Scientist: A tryptophan sits on a strand in the middle of this site. The target is a cystatin-like fold lipoprotein from Bacillaceae, possibly just one domain of it, and the binder is a 65-residue helical minibinder.

The target sequence is MMKRLGIVVTAAVFLAACGNGNSYDKAIDEVIEIENEALKKPGVKKDIDSLKREKACIRVFEEGKYIVIDYEIRTNDISSWVYKKDENSYNRDAGADDEVEELESVYVENEDLCQD

The starting binder is NKLSEEAVISQIKNLIKQTTENLLAILYDAENEGGEGMSEEETIKLITEEIKAATAALKEILEKA

Predicted complex (target, then binder):
Amino acid sequence: MMKRLGIVVTAAVFLAACGNGNSYDKAIDEVIEIENEALKKPGVKKDIDSLKREKACIRVFEEGKYIVIDYEIRTNDISSWVYKKDENSYNRDAGADDEVEELESVYVENEDLCQD
Amino acid sequence: NKLSEEAVISQIKNLIKQTTENLLAILYDAENEGGEGMSEEETIKLITEEIKAATAALKEILEKA
Repeated sequence: MMKRLGIVVTAAVFLAACGNGNSYDKAIDEVIEIENEALKKPGVKKDIDSLKREKACIRVFEEGKYIVIDYEIRTNDISSWVYKKDENSYNRDAGADDEVEELESVYVENEDLCQD
Repeated sequence: NKLSEEAVISQIKNLIKQTTENLLAILYDAENEGGEGMSEEETIKLITEEIKAATAALKEILEKA
């Protein structure tokens, strides 16, 4: 019991310390939280109560300057938003689509949900 | 603080994108199975409400310019 439990705990700590997801985890969680605030606004047409991080294709560009999320907001309807970092926080920036179009992502999460 | 010109333009682009997605969803529901019970009157009401909301949001953005 203790040997197996100890192994699991050690492995989890190792993965957390070395994972690329940890480098962008906080930024991604912030973007998902902001998107969820946007989804609560009146008039937004959606079939989901909230966006879960595991339900979005998440791409990070320029070491976190841009984060793009794509997700199914309604059946057969993919919502896509670019978030751009401005000093201390991320903001939706529909105008930044052109900026990221020529870039390559440095991190991709839930790639099986990405439509490329 | 007042918004920069770049921030104002960005917020307007965000508003246009969201408004467009909402209107397209309304029109899809009006013409497809999701809108079987939705009358022309209800569709016009939803579109009108969306335009009113977008206008109010635009005014708020411009007041911060």

Colleague: That tryptophan is the target's Trp81, and the binder's first helix lies across it. Every structure and effect here is computed by modelling, with nothing measured. Each mutant is compared with the baseline, the best design so far.

Scientist: Take the binder's serine 10 to glutamine with aspartate 29 to leucine, both in the first helix. Ser10 hydrogen-bonds to the target's Asp93, and Asp29 forms a salt bridge with its Arg74. Better or worse?

Colleague: Predicted binding drops sharply, and the mutant has no reliable placement. Leucine cannot pair with arginine's charge, a plausible cost, though either edit could be responsible.

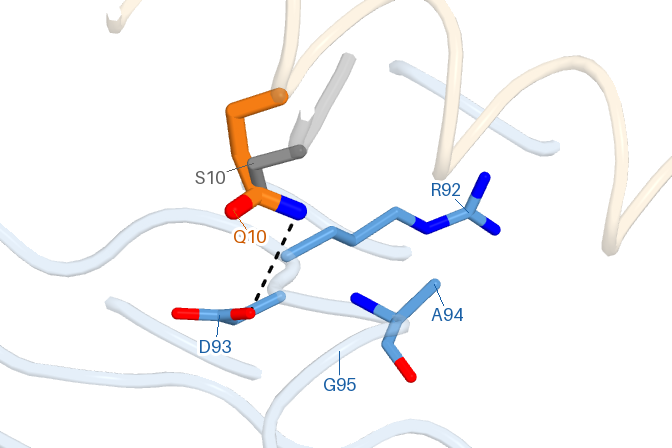
Serine 10 to glutamine near the target's Arg92, Asp93 and Ala94, with old side chains gray, new ones orange and target residues blue. These views use one predicted model apiece and draw its polar contacts as dashes; the text goes by what most predictions agree on, which may be fewer bonds.

Scientist: Where does aspartate 29 to tyrosine stand on its own, replacing that partner of Arg74?

Colleague: Far behind the baseline in the prediction. Tyr29 only grazes the target's Lys45, Asp47 and Arg74, and the binder's Ala25 loses touch with Arg74. A bulky neutral ring seems a poor substitute for the charge pair.

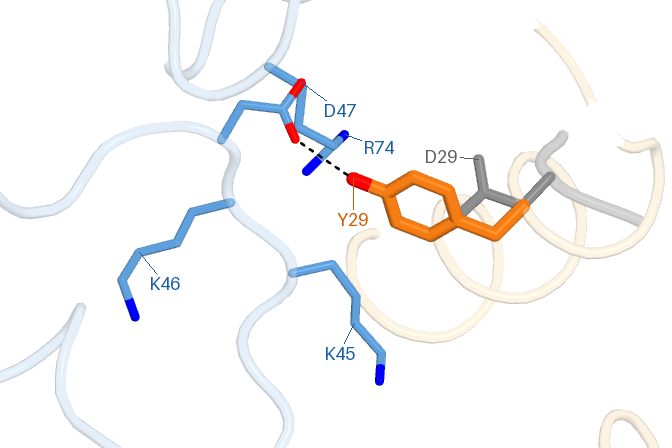
Aspartate 29 to tyrosine beside the target's Lys45, Asp47 and Arg74.

Scientist: How would you tag glutamate 21 to leucine with isoleucine 26 to valine? In the first helix, Glu21 skims the target's Ser79 and Trp81, while Ile26 rests against its Lys45.

Colleague: Much worse, as modelled, with no dependable binding position. Losing a charge or shortening the side chain beside Lys45 might matter, but such modest contacts don't explain so large a drop.

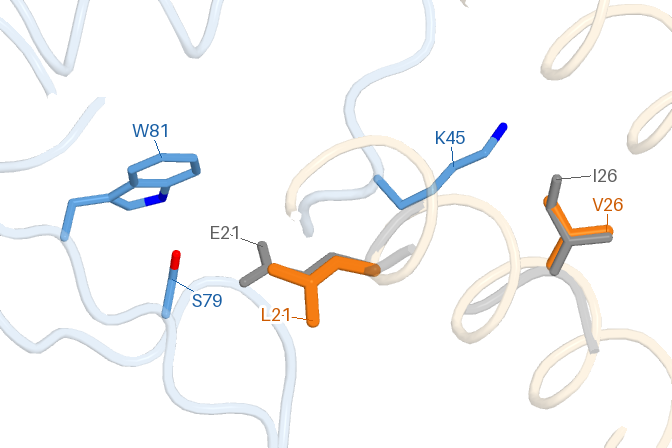
Glutamate 21 to leucine and isoleucine 26 to valine, overlaid on the earlier pose near the target's Lys45, Ser79 and Trp81.

Scientist: In the second helix, Glu50 just brushes the target's Gly43. Does glutamate 50 to alanine help or hurt?

Colleague: Predicted binding improves, and this becomes the baseline. Ala50 makes no lasting target contact, so the interface offers no explanation. Alanine favors helices, which may help here, where the glutamate has no charged partner on the target.

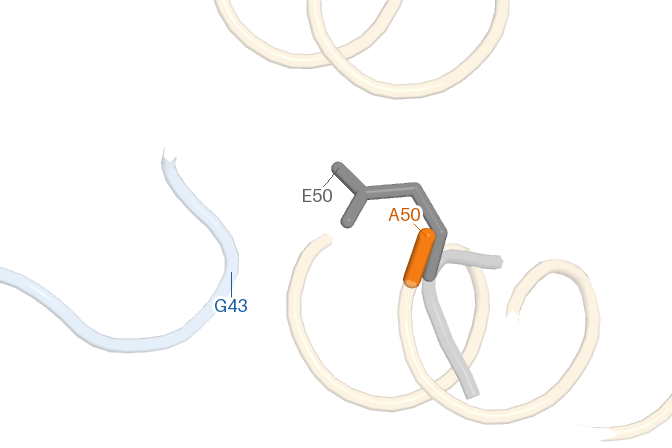
Glutamate 50 to alanine near the target's Gly43.

Scientist: What about glutamine 18 to serine with asparagine 22 to aspartate? Gln18 lies against the target's Trp81 and hydrogen-bonds to Arg92. Asn22, a helical turn along, bonds to the target backbone at Gly43.

Colleague: The prediction puts it well behind. Ser18 still touches Trp81 but loses Arg92, while Asp22 contacts Lys45 and bonds to its backbone instead. I suspect serine is too short to reach the arginine, though the edits aren't separated.

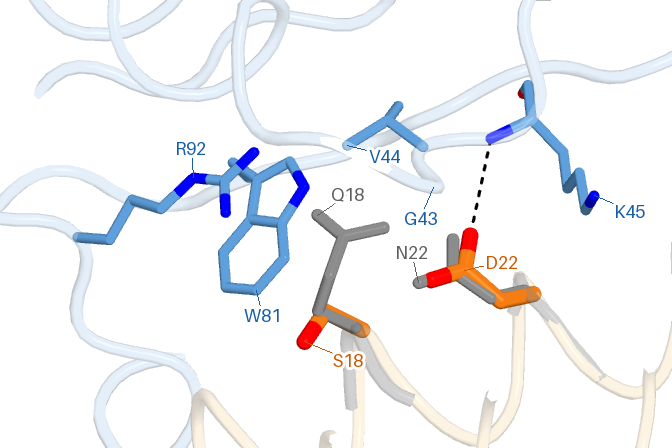
Glutamine 18 to serine and asparagine 22 to aspartate, with the target's Gly43, Lys45, Trp81 and Arg92.

Scientist: And serine 10 to tyrosine with asparagine 14 to aspartate? Ser10 now only skims the target's Arg92 and Asp93. Asn14 nestles against Trp81 and Arg92 and hydrogen-bonds to the backbone of Arg92 and Ala94.

Colleague: Much worse, by prediction. Tyr10 leans on the target's Asn91 and Asp93. Asp14 keeps its packing and the Ala94 bond but loses the Arg92 bond, perhaps because aspartate lacks asparagine's hydrogen-bond donor. Elsewhere, the binder's Asn22 gains Lys45, and its Lys17 slips off Ala94.

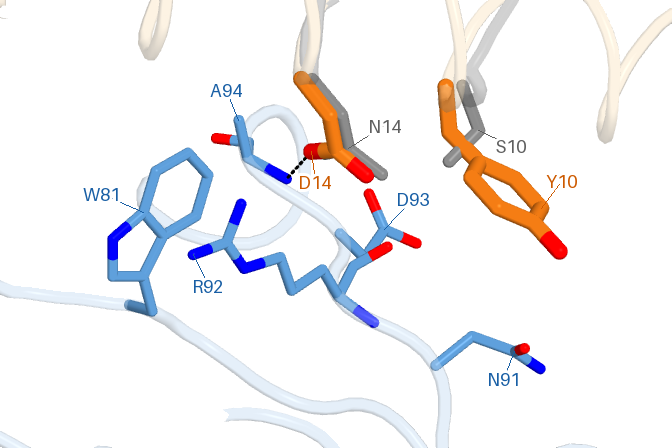
Serine 10 to tyrosine and asparagine 14 to aspartate, with the target's Trp81, Asn91, Arg92, Asp93 and Ala94.

Scientist: Suppose we change asparagine 14 to proline and lysine 17 to proline. Asn14 has those backbone bonds, while Lys17 bonds to the target backbone at Ser80 and lies along Trp81 and Ala94.

Colleague: Binding is expected to fall steeply, and no trustworthy complex emerges. Prolines cannot make those side-chain hydrogen bonds, and they probably distort the helix as well.

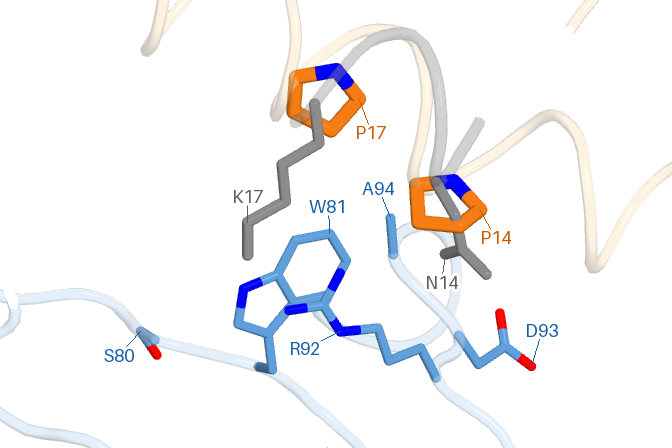
Asparagine 14 to proline and lysine 17 to proline, overlaid on the earlier pose near the target's Ser80, Trp81, Arg92 and Ala94.

Scientist: Where does lysine 13 to asparagine with lysine 17 to isoleucine land? Lys13 only grazes the target's Ala94 and Gly95, whereas Lys17 has that hold on Ser80, Trp81 and Ala94.

Colleague: A long way behind, as computed, with its placement uncertain. Lysine offers a long hydrocarbon stem tipped with an amine. Isoleucine has no such tip for Ser80, which may matter, although Lys13 changes too.

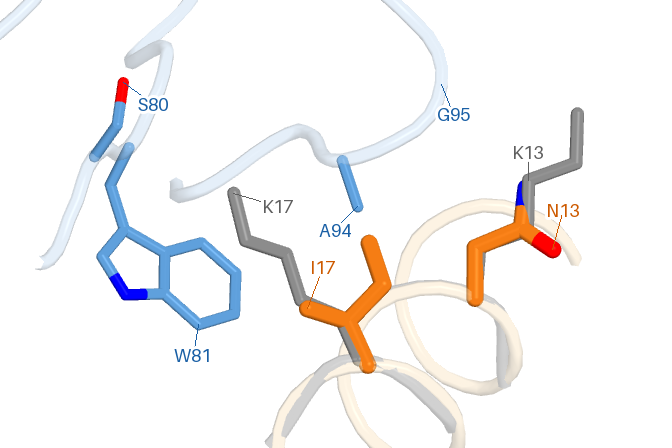
Lysine 13 to asparagine and lysine 17 to isoleucine, overlaid on the earlier pose near the target's Ser80, Trp81, Ala94 and Gly95.

Scientist: What's your verdict on asparagine 14 to glutamine with asparagine 22 to aspartate? Both old residues bond to target backbone, the first at Arg92 and Ala94, the second at Gly43.

Colleague: Much worse in the prediction, which cannot settle on a pose. Glutamine keeps the amide but adds a carbon, possibly overshooting its backbone partners. That is an inference from a paired change.

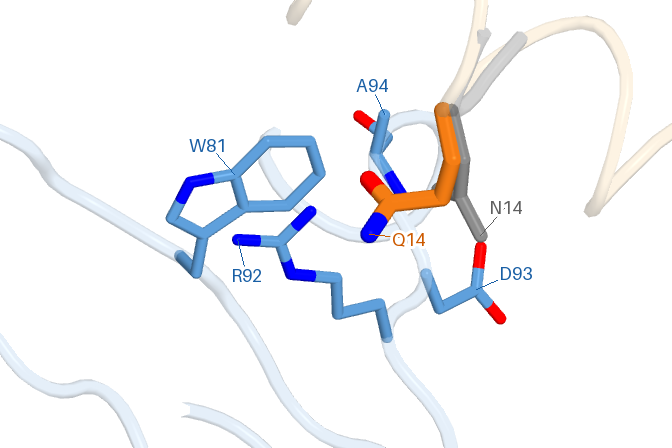
Asparagine 14 to glutamine, overlaid on the earlier pose near the target's Trp81, Arg92 and Ala94.

Scientist: Now pair asparagine 22 to aspartate with alanine 53 to isoleucine. Asn22 has its Gly43 bond, and Ala53, in the second helix, has no regular target contact. Does binding rise or fall?

Colleague: It is predicted to rise, and both edits enter the baseline. Asp22 sits against the target's Val44 and Lys45 and bonds to the Lys45 backbone, while Ile53 reaches Pro42. A carboxylate near lysine and a hydrophobic side chain against proline could both help. The earlier Asp22 mutants may have suffered from their companion edits.

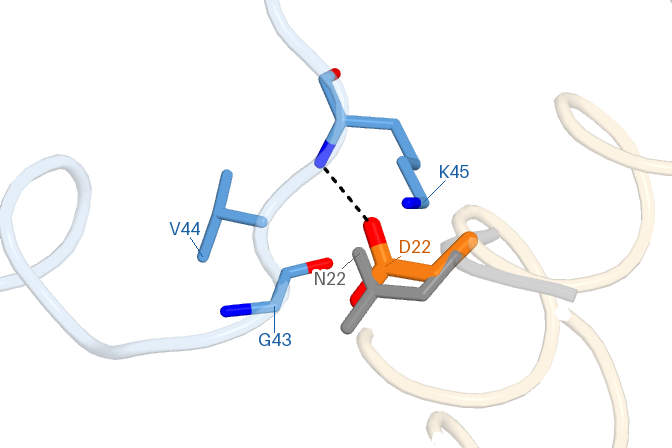
Asparagine 22 to aspartate beside the target's Gly43, Val44 and Lys45.

Scientist: How does lysine 13 to valine with aspartate 22 to glutamate compare? Lys13 skims the target's Ala94 and Gly95, and Asp22 holds the Val44 and Lys45 loop.

Colleague: It trails badly in the prediction, without a convincing pose. Glutamate keeps the charge but may be too long for the backbone bond. Valine, a weak helix former, could also contribute.

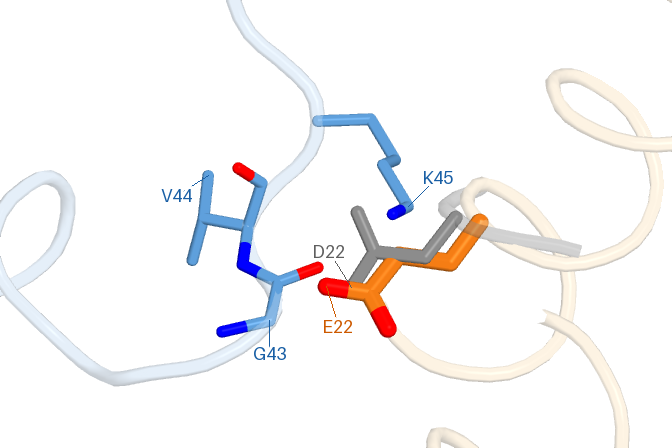
Aspartate 22 to glutamate, overlaid on the earlier pose beside the target's Gly43, Val44 and Lys45.

Scientist: How do you rate glutamate 21 to aspartate with aspartate 29 to glycine? Glu21 lightly touches the target's Ser79 and Trp81, and Asp29 pairs with Arg74.

Colleague: Much worse, as modelled, and the docking is unreliable. Glycine cannot form the salt bridge, and both replacements tend to weaken helices, so contact and fold may suffer together.

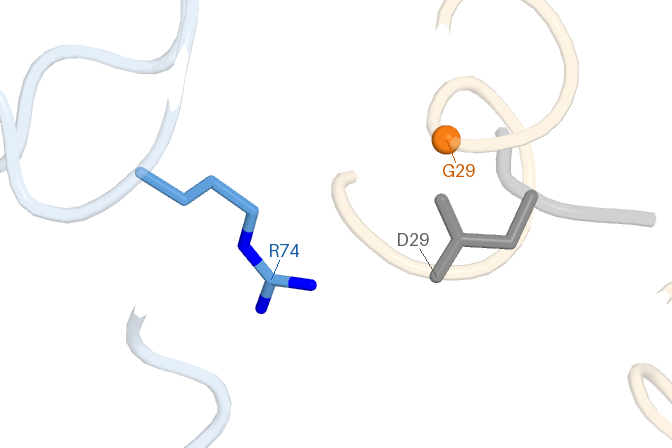
Aspartate 29 to glycine near the target's Arg74.

Scientist: Consider glutamate 5 to lysine with alanine 50 to glutamate, which restores the original residue there. Neither Glu5, early in the first helix, nor Ala50 keeps contact with the target. Better or worse?

Colleague: Predicted binding improves, and both edits join the baseline. Lys5 stays clear of the target, but Glu50 now rests on Gly43 and forms a salt bridge with Lys45. That bridge was absent at the start, so Asp22 and Ile53 may have changed the setting to suit glutamate. Lys5 could still contribute indirectly.

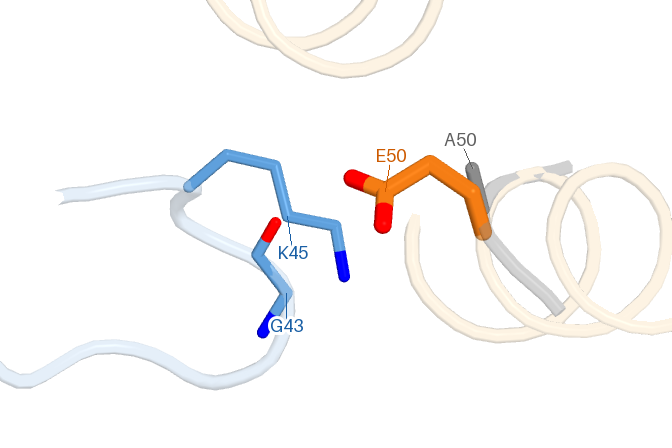
Alanine 50 to glutamate beside the target's Gly43 and Lys45.

Scientist: Where would you place lysine 13 to leucine with aspartate 22 to tyrosine? Lys13 still brushes the target's Ala94 and Gly95, and Asp22 contacts Val44 and bonds to the Lys45 backbone.

Colleague: Far behind, by prediction. Leu13 makes the same faint contacts. Tyr22 touches Val44 and Lys45 but loses the hydrogen bond. The binder's Ala25 also comes away from Lys45 and Arg74, and its Glu50 from Gly43, suggesting that the ring wedges the surfaces apart.

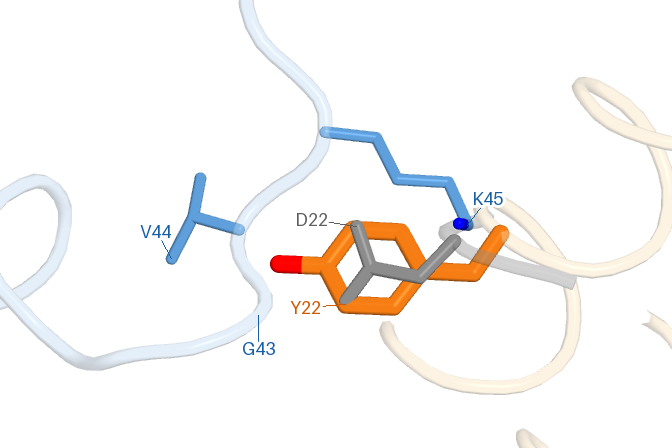
Aspartate 22 to tyrosine beside the target's Gly43, Val44 and Lys45.

Scientist: What label fits glutamine 18 to methionine with glutamate 50 to proline? Gln18 engages the target's Trp81 and Arg92, and Glu50 its Gly43 and Lys45.

Colleague: Much worse, as computed, with no credible arrangement of the complex. Methionine has the reach but lacks the amide for Arg92. Proline removes the salt bridge and may kink the second helix. Either might be enough.

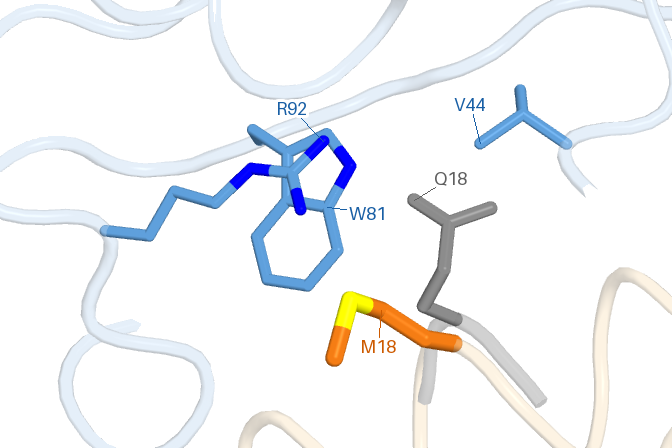
Glutamine 18 to methionine near the target's Val44, Trp81 and Arg92.

Scientist: Does aspartate 22 to isoleucine with glutamate 50 to alanine bind better or worse? Both old residues engage the target's Lys45, through its backbone and its charge respectively.

Colleague: Predicted binding falls a long way, and the pose is left unresolved. Neither new side chain can hydrogen-bond or pair charges, so Lys45 presumably loses both polar partners at once.

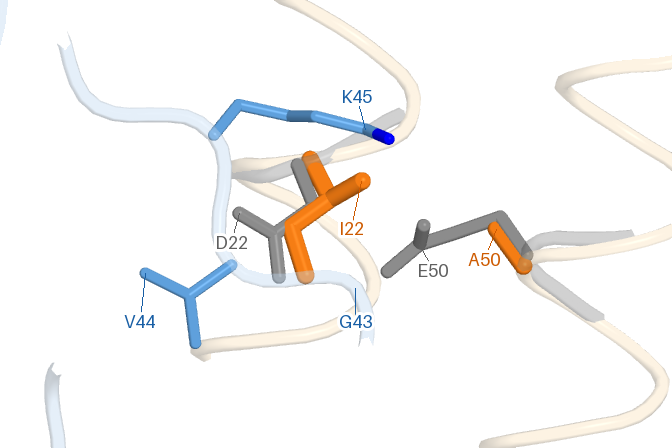
Aspartate 22 to isoleucine and glutamate 50 to alanine, overlaid on the earlier pose near the target's Gly43, Val44 and Lys45.

Scientist: Where does aspartate 29 to glutamine with glutamate 50 to alanine stand? The old residues form salt bridges with the target's Arg74 and Lys45, respectively.

Colleague: Behind the baseline in the prediction, though less dramatically. Neither Gln29 nor Ala50 keeps hold of the target. Losing both charge pairs is the likely cost, and I can't divide it between them.

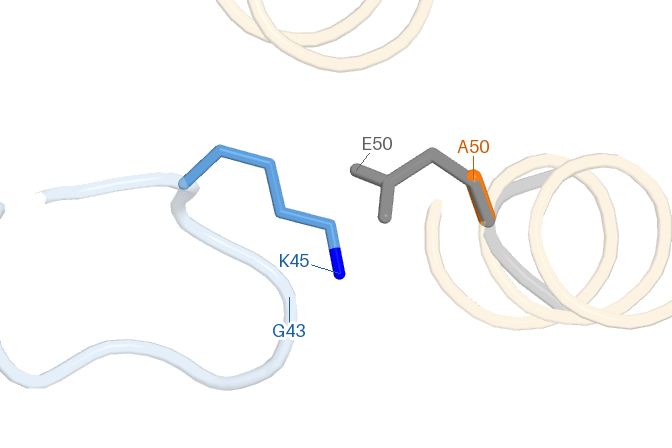
Glutamate 50 to alanine near the target's Gly43 and Lys45.

Scientist: How would you tag asparagine 14 to glutamine with aspartate 22 to asparagine? Asn14 bonds to the target backbone at Arg92 and Ala94, and Asp22 at Lys45.

Colleague: Much worse, the prediction says, with no secure placement. Asparagine at 22 is compatible with a pose in earlier designs, while both Gln14 mutants lack one. That points toward the longer amide at 14, without isolating it.

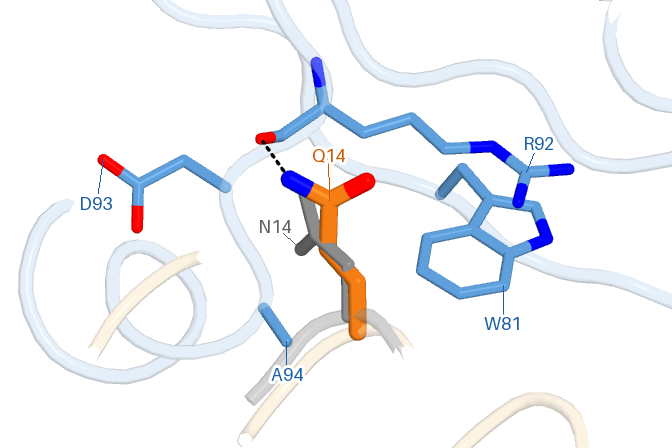
Asparagine 14 to glutamine near the target's Trp81, Arg92 and Ala94.

Scientist: Which design comes out best overall?

Colleague: The one carrying glutamate 5 to lysine, asparagine 22 to aspartate and alanine 53 to isoleucine, with Glu50 restored. It is predicted to bind far better than the start, with a confidently modelled interface.

Its sequence is NKLSKEAVISQIKNLIKQTTEDLLAILYDAENEGGEGMSEEETIKLITEEIKIATAALKEILEKA

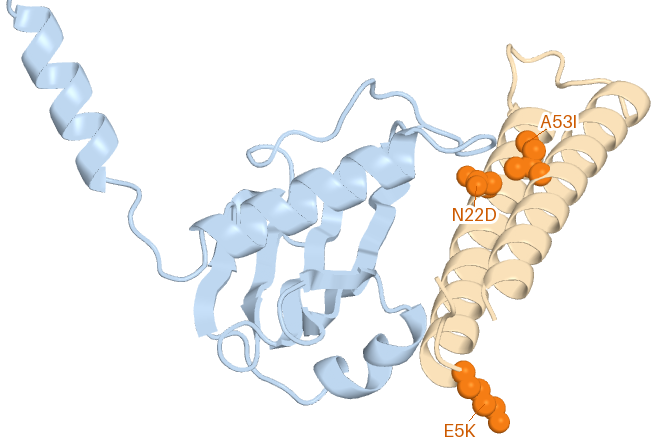
The final complex, with the target pale blue, the binder pale orange and side chains that differ from the start as orange spheres.

Scientist: So what does this target want from a binder?

Colleague: The predictions favor polar side chains of the right length around its Trp81. On the binder, that means a short amide at 14 for the Arg92 and Ala94 backbone, lysine at 17 for the Ser80 backbone, and glutamine at 18 for Arg92, all lying against the tryptophan.

Farther along, they favor acids facing the target's basic residues: Asp22 at the Lys45 backbone, Asp29 paired with Arg74, and Glu50 paired with Lys45 once Asp22 and Ile53 are present. The binder's Ala25 and Ile26 supply nonpolar contact with Lys45, and Ile53 with Pro42.

Most edits come in pairs, so individual preferences are tentative. Still, the predictions argue against prolines or glycine at these helical contacts, bulky rings at 22 or 29, longer side chains at 14 or 22, and trading a hydrogen bond or salt bridge for hydrophobic bulk.